A phenylalanine, set between a histidine and a proline on one strand, marks this site on the HTH LytTR-type domain-containing protein from Roseivirga. The binder is a minibinder of 85 residues. All structures and binding effects described here are computed, and none is measured.

Target sequence: MRKENNILIPTTKGVQLEKIKNILCVCAEGSYSELILTSGAKHMISKNLSNLTSLLPDQTFFRIHSSVIINISHIVEIIENEVVMTNDFHFPIAQRRKKEFLEFLKRNSLAL

Starting binder: MLKEDIEKLKAESVDDMIAKLEEVIRKNGFTPYELERLYNKTMKATFLEFDVKDENGNKYGVDVRVRRSKEDGLLVVRFVDFENL

Predicted structure:
Amino acid sequence: MRKENNILIPTTKGVQLEKIKNILCVCAEGSYSELILTSGAKHMISKNLSNLTSLLPDQTFFRIHSSVIINISHIVEIIENEVVMTNDFHFPIAQRRKKEFLEFLKRNSLAL
Amino acid sequence: MLKEDIEKLKAESVDDMIAKLEEVIRKNGFTPYELERLYNKTMKATFLEFDVKDENGNKYGVDVRVRRSKEDGLLVVRFVDFENL
Repeated sequence: MRKENNILIPTTKGVQLEKIKNILCVCAEGSYSELILTSGAKHMISKNLSNLTSLLPDQTFFRIHSSVIINISHIVEIIENEVVMTNDFHFPIAQRRKKEFLEFLKRNSLAL
Repeated sequence: MLKEDIEKLKAESVDDMIAKLEEVIRKNGFTPYELERLYNKTMKATFLEFDVKDENGNKYGVDVRVRRSKEDGLLVVRFVDFENL
């Protein structure tokens, strides 16, 4: 199993190193993506969500909507068709992705 | 091109935007047959998920996110995706 701890984020001054565990979610914004950290910090990424899905760890990140990738490590609860994140952000679960998402959670979570 | 036609749409209301989206979808050779909509407070945006089919019966999803523009107060398209179902 492959394990990465950090992501390299290009900035105007160079490269910022961030821990992957601190990524809350990634939201599509037109042709670019907005990476949101648990701190509330935001980074604009010139990659689309399809590219990012293939780059991010596939045990913890899931594209719950065509415009939203989340880190399941930061989910507080799932209510109907939304996920609630640790900072009280709510993101929609696409109806077409909901079954696969729930199966993903079961594979990558301890169910009591 | 469906994505380009959708990206330039503006509307005064969500219902108006839905009507315009359906017109553009049909103009591009697709038939919409289902729609899910959800307003999201975090993103201050409405998510619209159309199921459409082409003339051969192949099914696709057209996902659109719309929000109010600060410039003129009209709803504008902030994201479009087209996927196989």

The first variant makes the replacement K41->R in a binder loop. The starting design has no reliable pose, so K41 has no assignable contacts. The variant is predicted to bind better and becomes the incumbent, the design to beat. R41 forms a salt bridge with target E82 and both hydrogen-bonds to and rests against target H90. Its broad guanidinium group probably serves these two partners better than a lysine can.

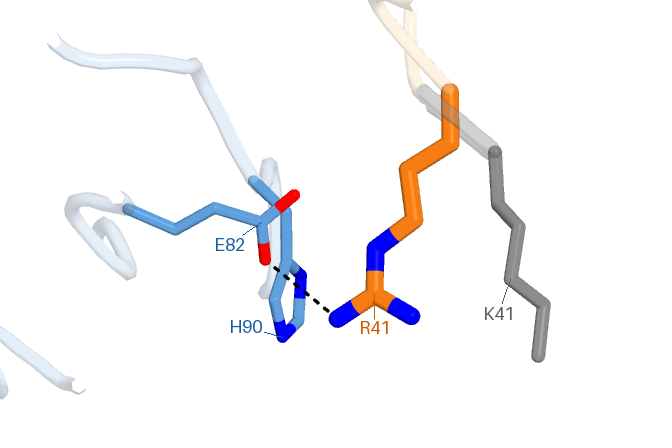
K41->R beside target E82 and H90, with the old side chain gray, the new one orange and target residues blue. Throughout, dashed lines are the polar contacts of just the one model drawn; the text counts only contacts that most of the models share.

Next come L38->S, T42->D and D81->E. On binder strand 1, L38 lies against target P92. Loop residue T42 touches target F89 and F91 and hydrogen-bonds to the H90 backbone, while D81, on strand 4, bonds to target S50 and R63. Predicted binding is reduced, and the pose becomes uncertain. Lost nonpolar contact or a displaced carboxylate could be responsible.

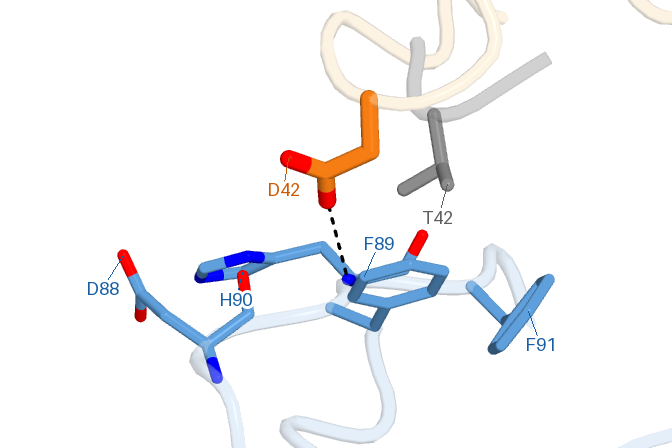
T42->D near target D88, F89, H90 and F91.

T42->W is paired with V62->Y. The threonine sits on target F89 and F91, and the strand 3 valine only grazes target R96. This variant underperforms in silico, with no dependable pose. Both replacements add bulk, so crowding at either position is possible.

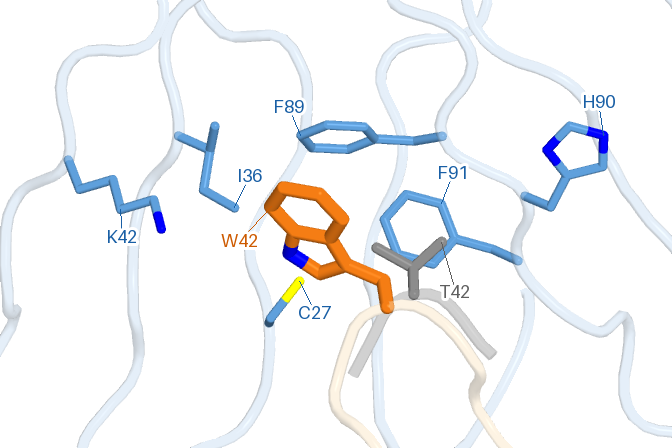
T42->W among target C27, I36, K42, F89, H90 and F91.

Another variant combines L38->F, N40->Q and F79->M. L38 and N40 both contact target P92, N40 also hydrogen-bonds to target S67, and F79 on strand 4 brushes target G30. The result is a predicted loss, and the binder cannot be placed with confidence. Larger side chains may fit poorly around the proline, though no replacement is isolated.

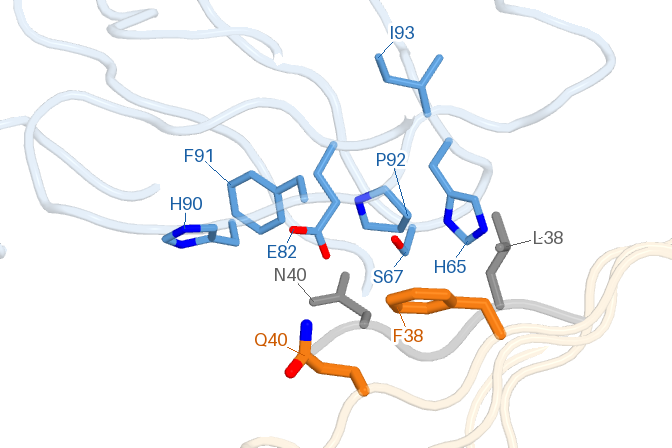
L38->F and N40->Q laid onto the earlier design's pose, near target H65, S67, E82 and H90 to I93.

L38->I, N40->D and T42->Y change the residues facing target P92, S67 and the F89/F91 pair. The variant is predicted to bind far more tightly and takes over as incumbent. I38 reaches target A94 as well as P92. D40 hydrogen-bonds to target H65 and lies against H65, F91 and P92, and Y42 spreads over target C27, I36, F89 and F91. Fuller coverage of this largely nonpolar surface plausibly outweighs the loss of binder R65's salt bridge with target E29 and binder R78's contact with target G30. The credit belongs to the three together.

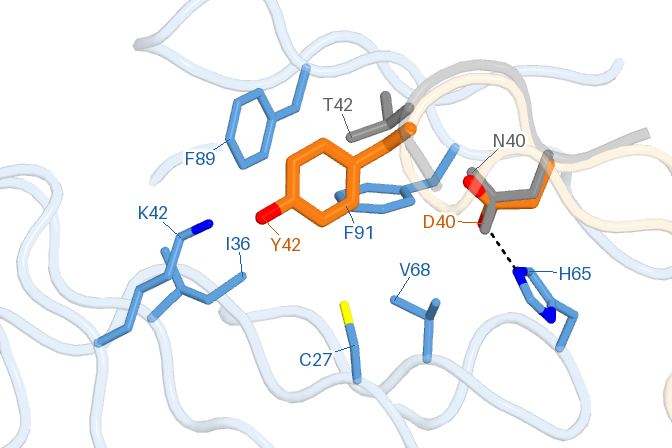
T42->Y and N40->D with target C27, I36, K42, H65, V68, F89 and F91.

E34->K and R37->V alter two strand 1 residues that make no lasting contact with the target. Predicted binding is essentially unchanged, and the incumbent stays. The new residues make no steady contact either, which probably explains the indifference.

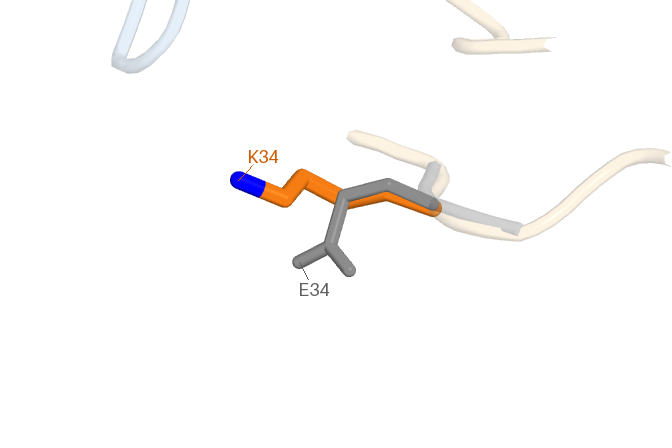
E34->K, with no target residue close enough to be drawn.

F47->A is tried with N84->P. On binder strand 2, F47 leans on target H65 and S67, whereas N84 has no steady partner. The pair is predicted to bind worse. A47 only skims target H65 and S66, and binder D40 leaves target F91, although binder R65 gains a hydrogen bond to the target A28 backbone. The missing ring may leave a gap in this setting, or the proline may disturb strand 4.

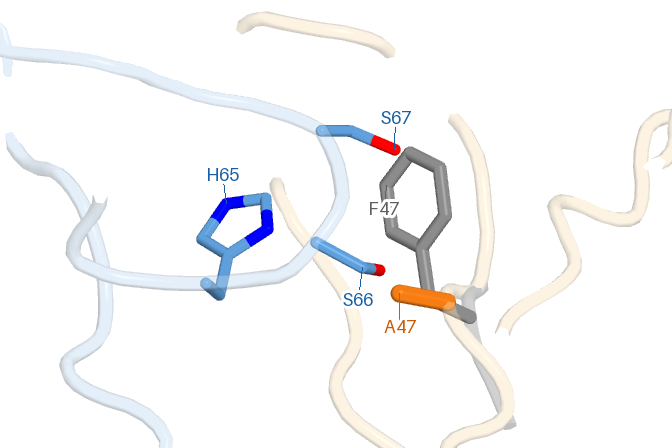
F47->A opposite target H65, S66 and S67.

I38->M and D40->S replace the binder's contacts with target P92 and A94 and with H65 and F91. A large predicted loss follows. M38 keeps only P92, and S40 bonds to the target H90 backbone in place of H65. Binder R41 loses target E82 and H90, and binder E36 slips off target A94. New contacts form elsewhere, but the strand and loop appear to sit less well.

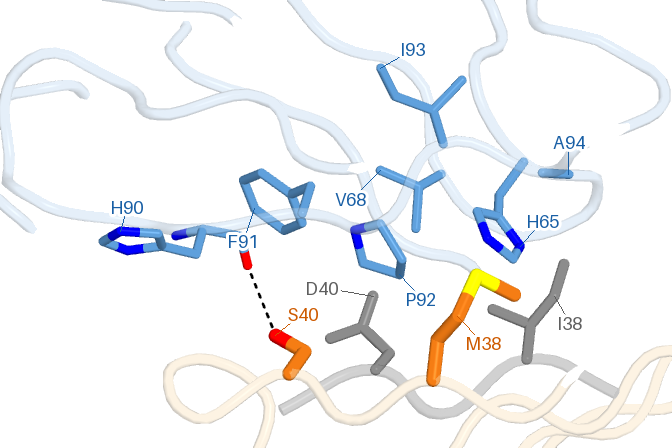
D40->S and I38->M near target H65, V68 and H90 to A94.

N28->H, in helix 2, and T31->V, in strand 1, accompany F47->A. Only F47 has steady contacts, with target H65 and S67. The variant is predicted to bind more weakly. H28 and V31 stay out of contact, and A47 just brushes target S66. Two losses now share the alanine, suggesting that removing the ring is costly with these neighbours.

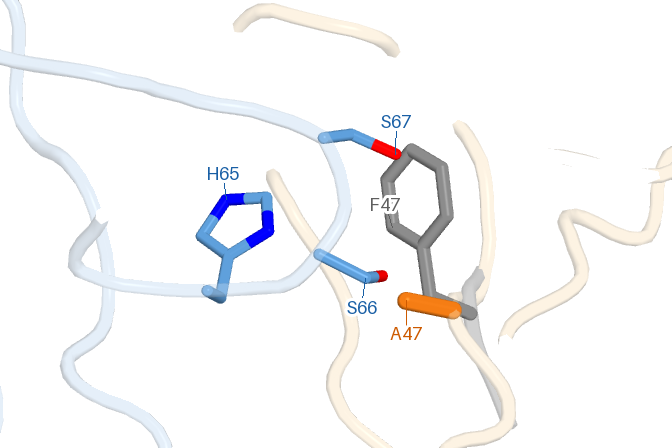
F47->A with target H65, S66 and S67.

D63->Q and D81->H remove two binder acids. On strand 3, D63 touches target S66 and pairs with target R96 and R97, while D81 engages target S50 and R63. Predicted binding falls sharply. Q63 keeps only S66, and H81 hydrogen-bonds to target R63 without a salt bridge. Binder E49 and E83 also lose their salt bridges to R96. The arginine cluster probably needs negative charge opposite it.

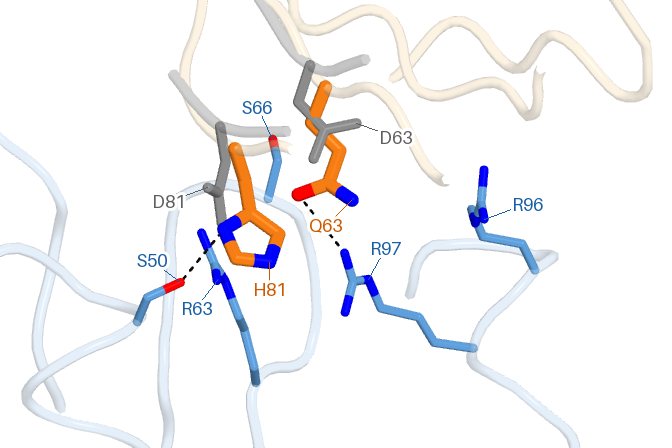
D63->Q and D81->H facing target S50, R63, S66, R96 and R97.

E22->M changes a helix 2 residue away from the interface, and Y42->D replaces the ring covering target C27, I36, F89 and F91. The two designs perform about equally in silico, so the incumbent is retained. M22 has no steady contact, while D42 touches F89 and hydrogen-bonds to the target H90 backbone. That bond may offset the lost packing. The tyrosine looks dispensable, which hints that I38 and D40 carry much of the earlier predicted gain.

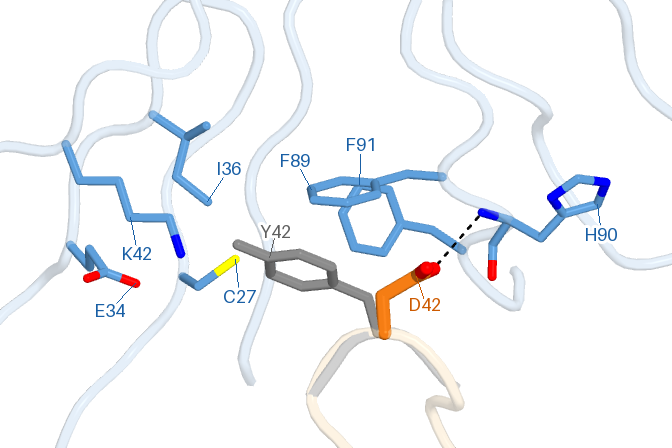
Y42->D among target C27, E34, I36, K42, F89, H90 and F91.

D63->E and D81->P revisit the binder aspartates that pair with target R96 and R97 and with target S50 and R63. The variant is predicted to bind much worse. E63 bridges target R63 and R97, but P81 merely rests on target G30 and N48. Binder E49 loses its salt bridge to R97, and binder F50 its backbone bond to R96. Proline offers neither a charge nor a backbone NH, a likely liability here, though the glutamate may contribute.

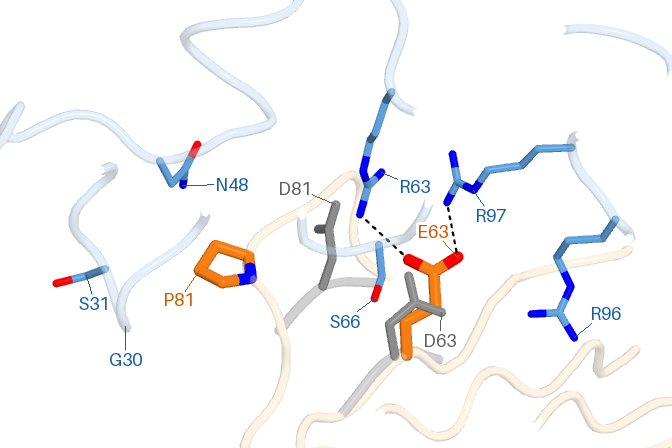
D63->E and D81->P near target G30, S31, N48, R63, S66, R96 and R97.

In the binder, F47->Y adds a hydroxyl to the ring on target H65 and S67, and R65->N shortens a strand 3 residue that grazes target A28 and E29. The variant underperforms in silico. Y47 keeps the same partners, N65 has none, and binder D40 and M43 lose target F91 and S67, respectively. The added polar groups seem to find nothing to bond with on the target.

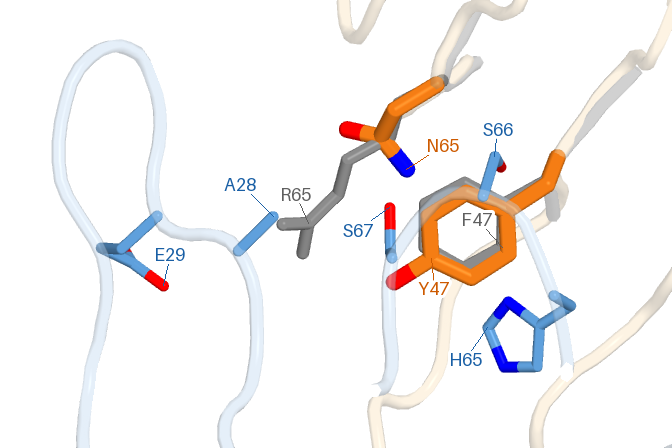
F47->Y and R65->N with target A28, E29, H65, S66 and S67.

R65->P comes with D81->E. The binder arginine lightly touches target A28 and E29, and the aspartate holds target S50 and R63. The predicted loss is large. E81 preserves both interactions and P65 skims target S66 and S67, but binder M43, F50 and V80 lose contacts with target S67, R96 and S66, respectively. A proline may distort strand 3, or the longer acid may shift the binder.

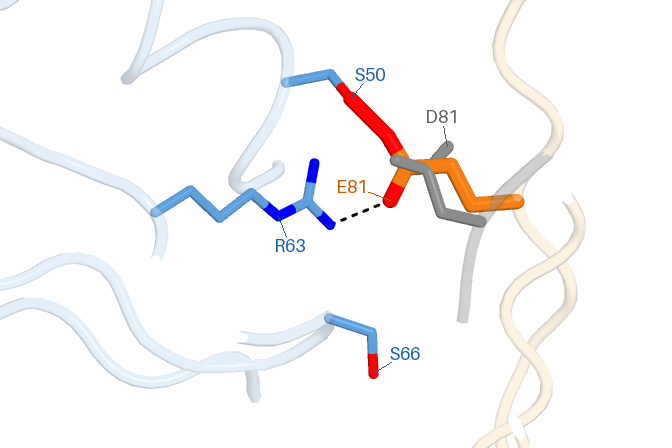
D81->E beside target S50, R63 and S66.

E36->L and D63->T each neutralize a binder acid. E36, on strand 1, lies along target A94 and Q95 and hydrogen-bonds to the Q95 backbone, and D63 pairs with target R96 and R97. Predicted binding is greatly reduced, and no trustworthy pose remains. Neither new side chain can form a salt bridge, which probably matters beside this basic helix.

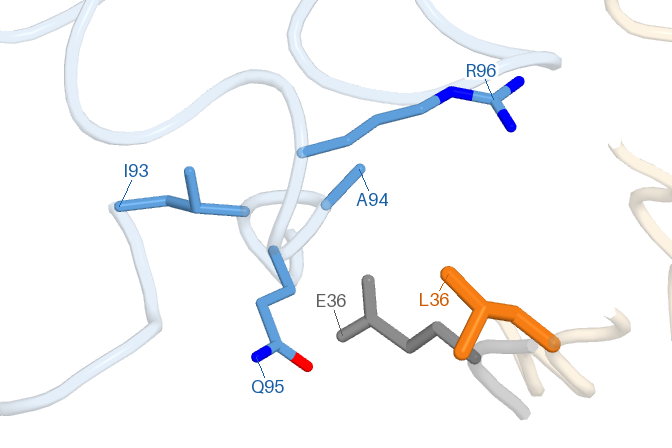
E36->L near target I93, A94, Q95 and R96.

F47->A is now combined with R65->L, replacing the binder's ring on target H65 and S67 and its light contact with target A28 and E29. This variant outperforms the incumbent in silico and succeeds it. Both new side chains touch the target only lightly, A47 at H65, S66 and S67, and L65 at A28 and S67. Elsewhere, binder K3 bonds to target S31, and binder V80 and D81 settle against target A28 and R63, while some contacts with target R96 and R97 go. Since both earlier A47 variants underperform, the leucine probably makes the difference, perhaps by letting the sheet settle differently.

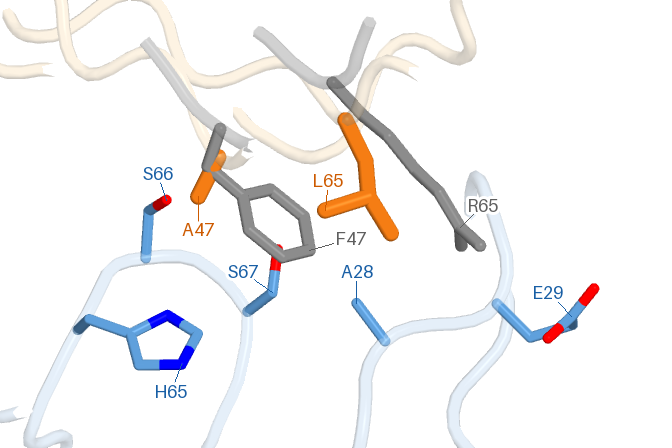
F47->A and R65->L opposite target A28, E29, H65, S66 and S67.

L65->K alone changes the binder leucine that skims target A28 and S67. It is predicted to bind far more weakly. K65 gains a salt bridge with target E29 and a hydrogen bond to the A28 backbone, yet binder V80 comes off A28. The added bonds do not explain the outcome. The cost of stripping water from a charged group in this space may exceed their value.

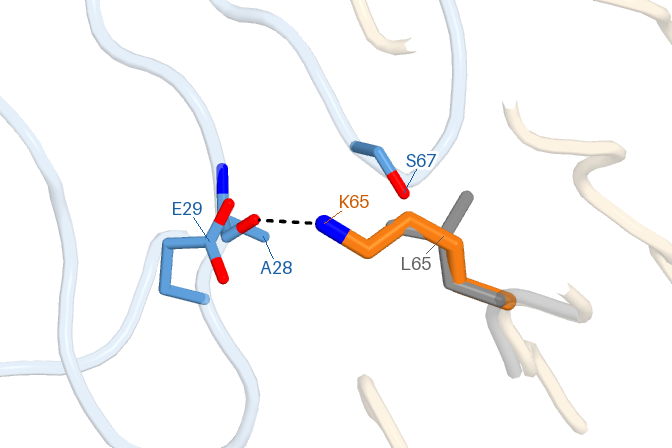
L65->K with target A28, E29 and S67.

D81->T, also alone, replaces the binder aspartate that bonds to the side chain and backbone of target S50 and pairs with target R63. The variant underperforms by a wide margin in silico. T81 hardly reaches either residue, and binder K3, V80 and E83 lose target S31, A28 and R63, respectively. New salt bridges to target E29 do not compensate, so the aspartate appears to anchor this side of the interface.

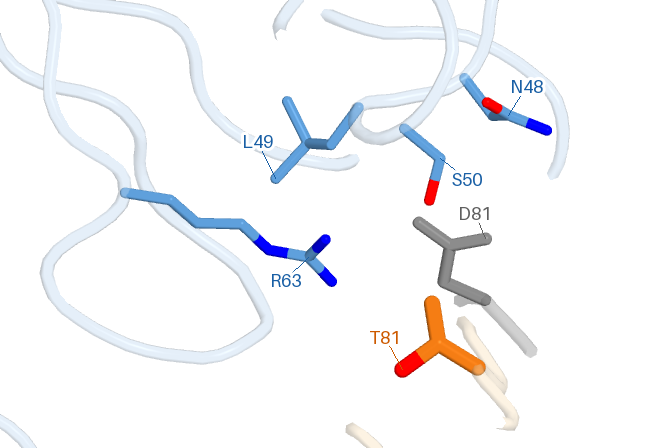
D81->T near target N48, L49, S50 and R63.

Y39->M, Y42->F and F79->L change three binder aromatics. Y39 grazes target P92, Y42 covers target C27, I36, F89 and F91, and F79 brushes target G30 and S31. Together they give a predicted loss. F42 keeps all the tyrosine's partners, and M39 and L79 remain marginal. Binder K3, R41 and D81 lose contacts with target S31, H90 and R63, suggesting a small shift whose source is unclear.

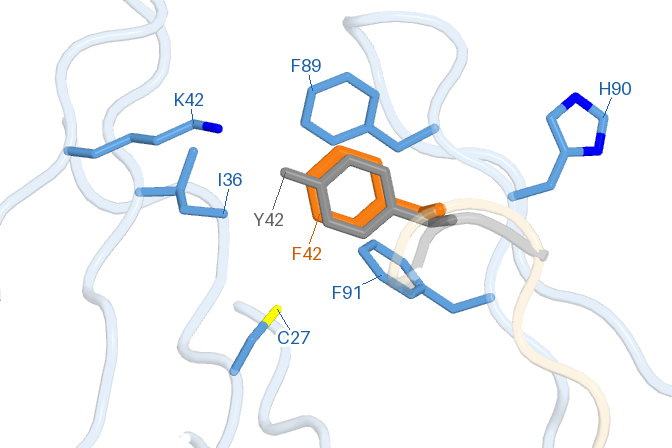
Y42->F among target C27, I36, K42, F89, H90 and F91.

The best design overall carries L38->I, N40->D, K41->R, T42->Y, F47->A and R65->L. It is predicted to bind far better than the start, with a confidently modelled interface.

Final binder: MLKEDIEKLKAESVDDMIAKLEEVIRKNGFTPYELERIYDRYMKATALEFDVKDENGNKYGVDVLVRRSKEDGLLVVRFVDFENL

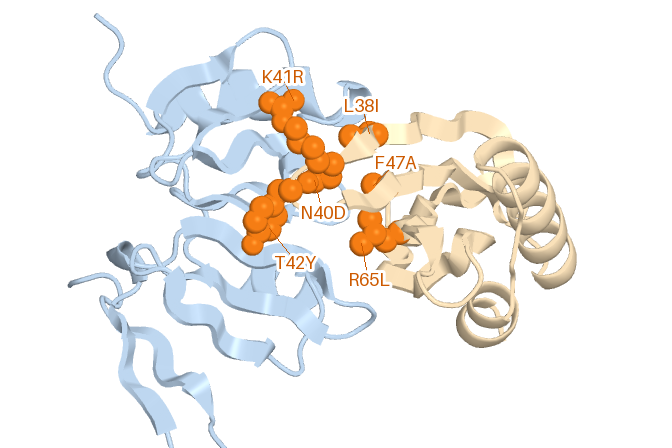
The final complex, with the target pale blue, the binder pale orange and side chains that differ from the start as orange spheres.

The predictions favor a binder that covers the target's F89 to A94 stretch and presents acids to its arginines. Along that stretch, they favor isoleucine at binder position 38 against target P92 and A94, aspartate at 40 against target H65, and arginine at 41 against target E82 and H90. Tyrosine at 42 covers the nonpolar patch of target C27, I36, F89 and F91, although aspartate appears tolerated there.

On the basic side, the clearest predicted need is binder D81, facing target S50 and R63. Binder E49, D51, D63 and E83 complete the salt bridges to target R63, R96 and R97, and binder E36 bonds to the backbone of target Q95 and R96. Between the two regions, the predictions prefer a nonpolar leucine at binder position 65, with alanine at 47 favored only alongside it.

They disfavor removing the interface acids, putting prolines in the binder's strands, and adding a lysine at 65 to reach target E29. On this target, an extra salt bridge does not by itself improve predicted binding.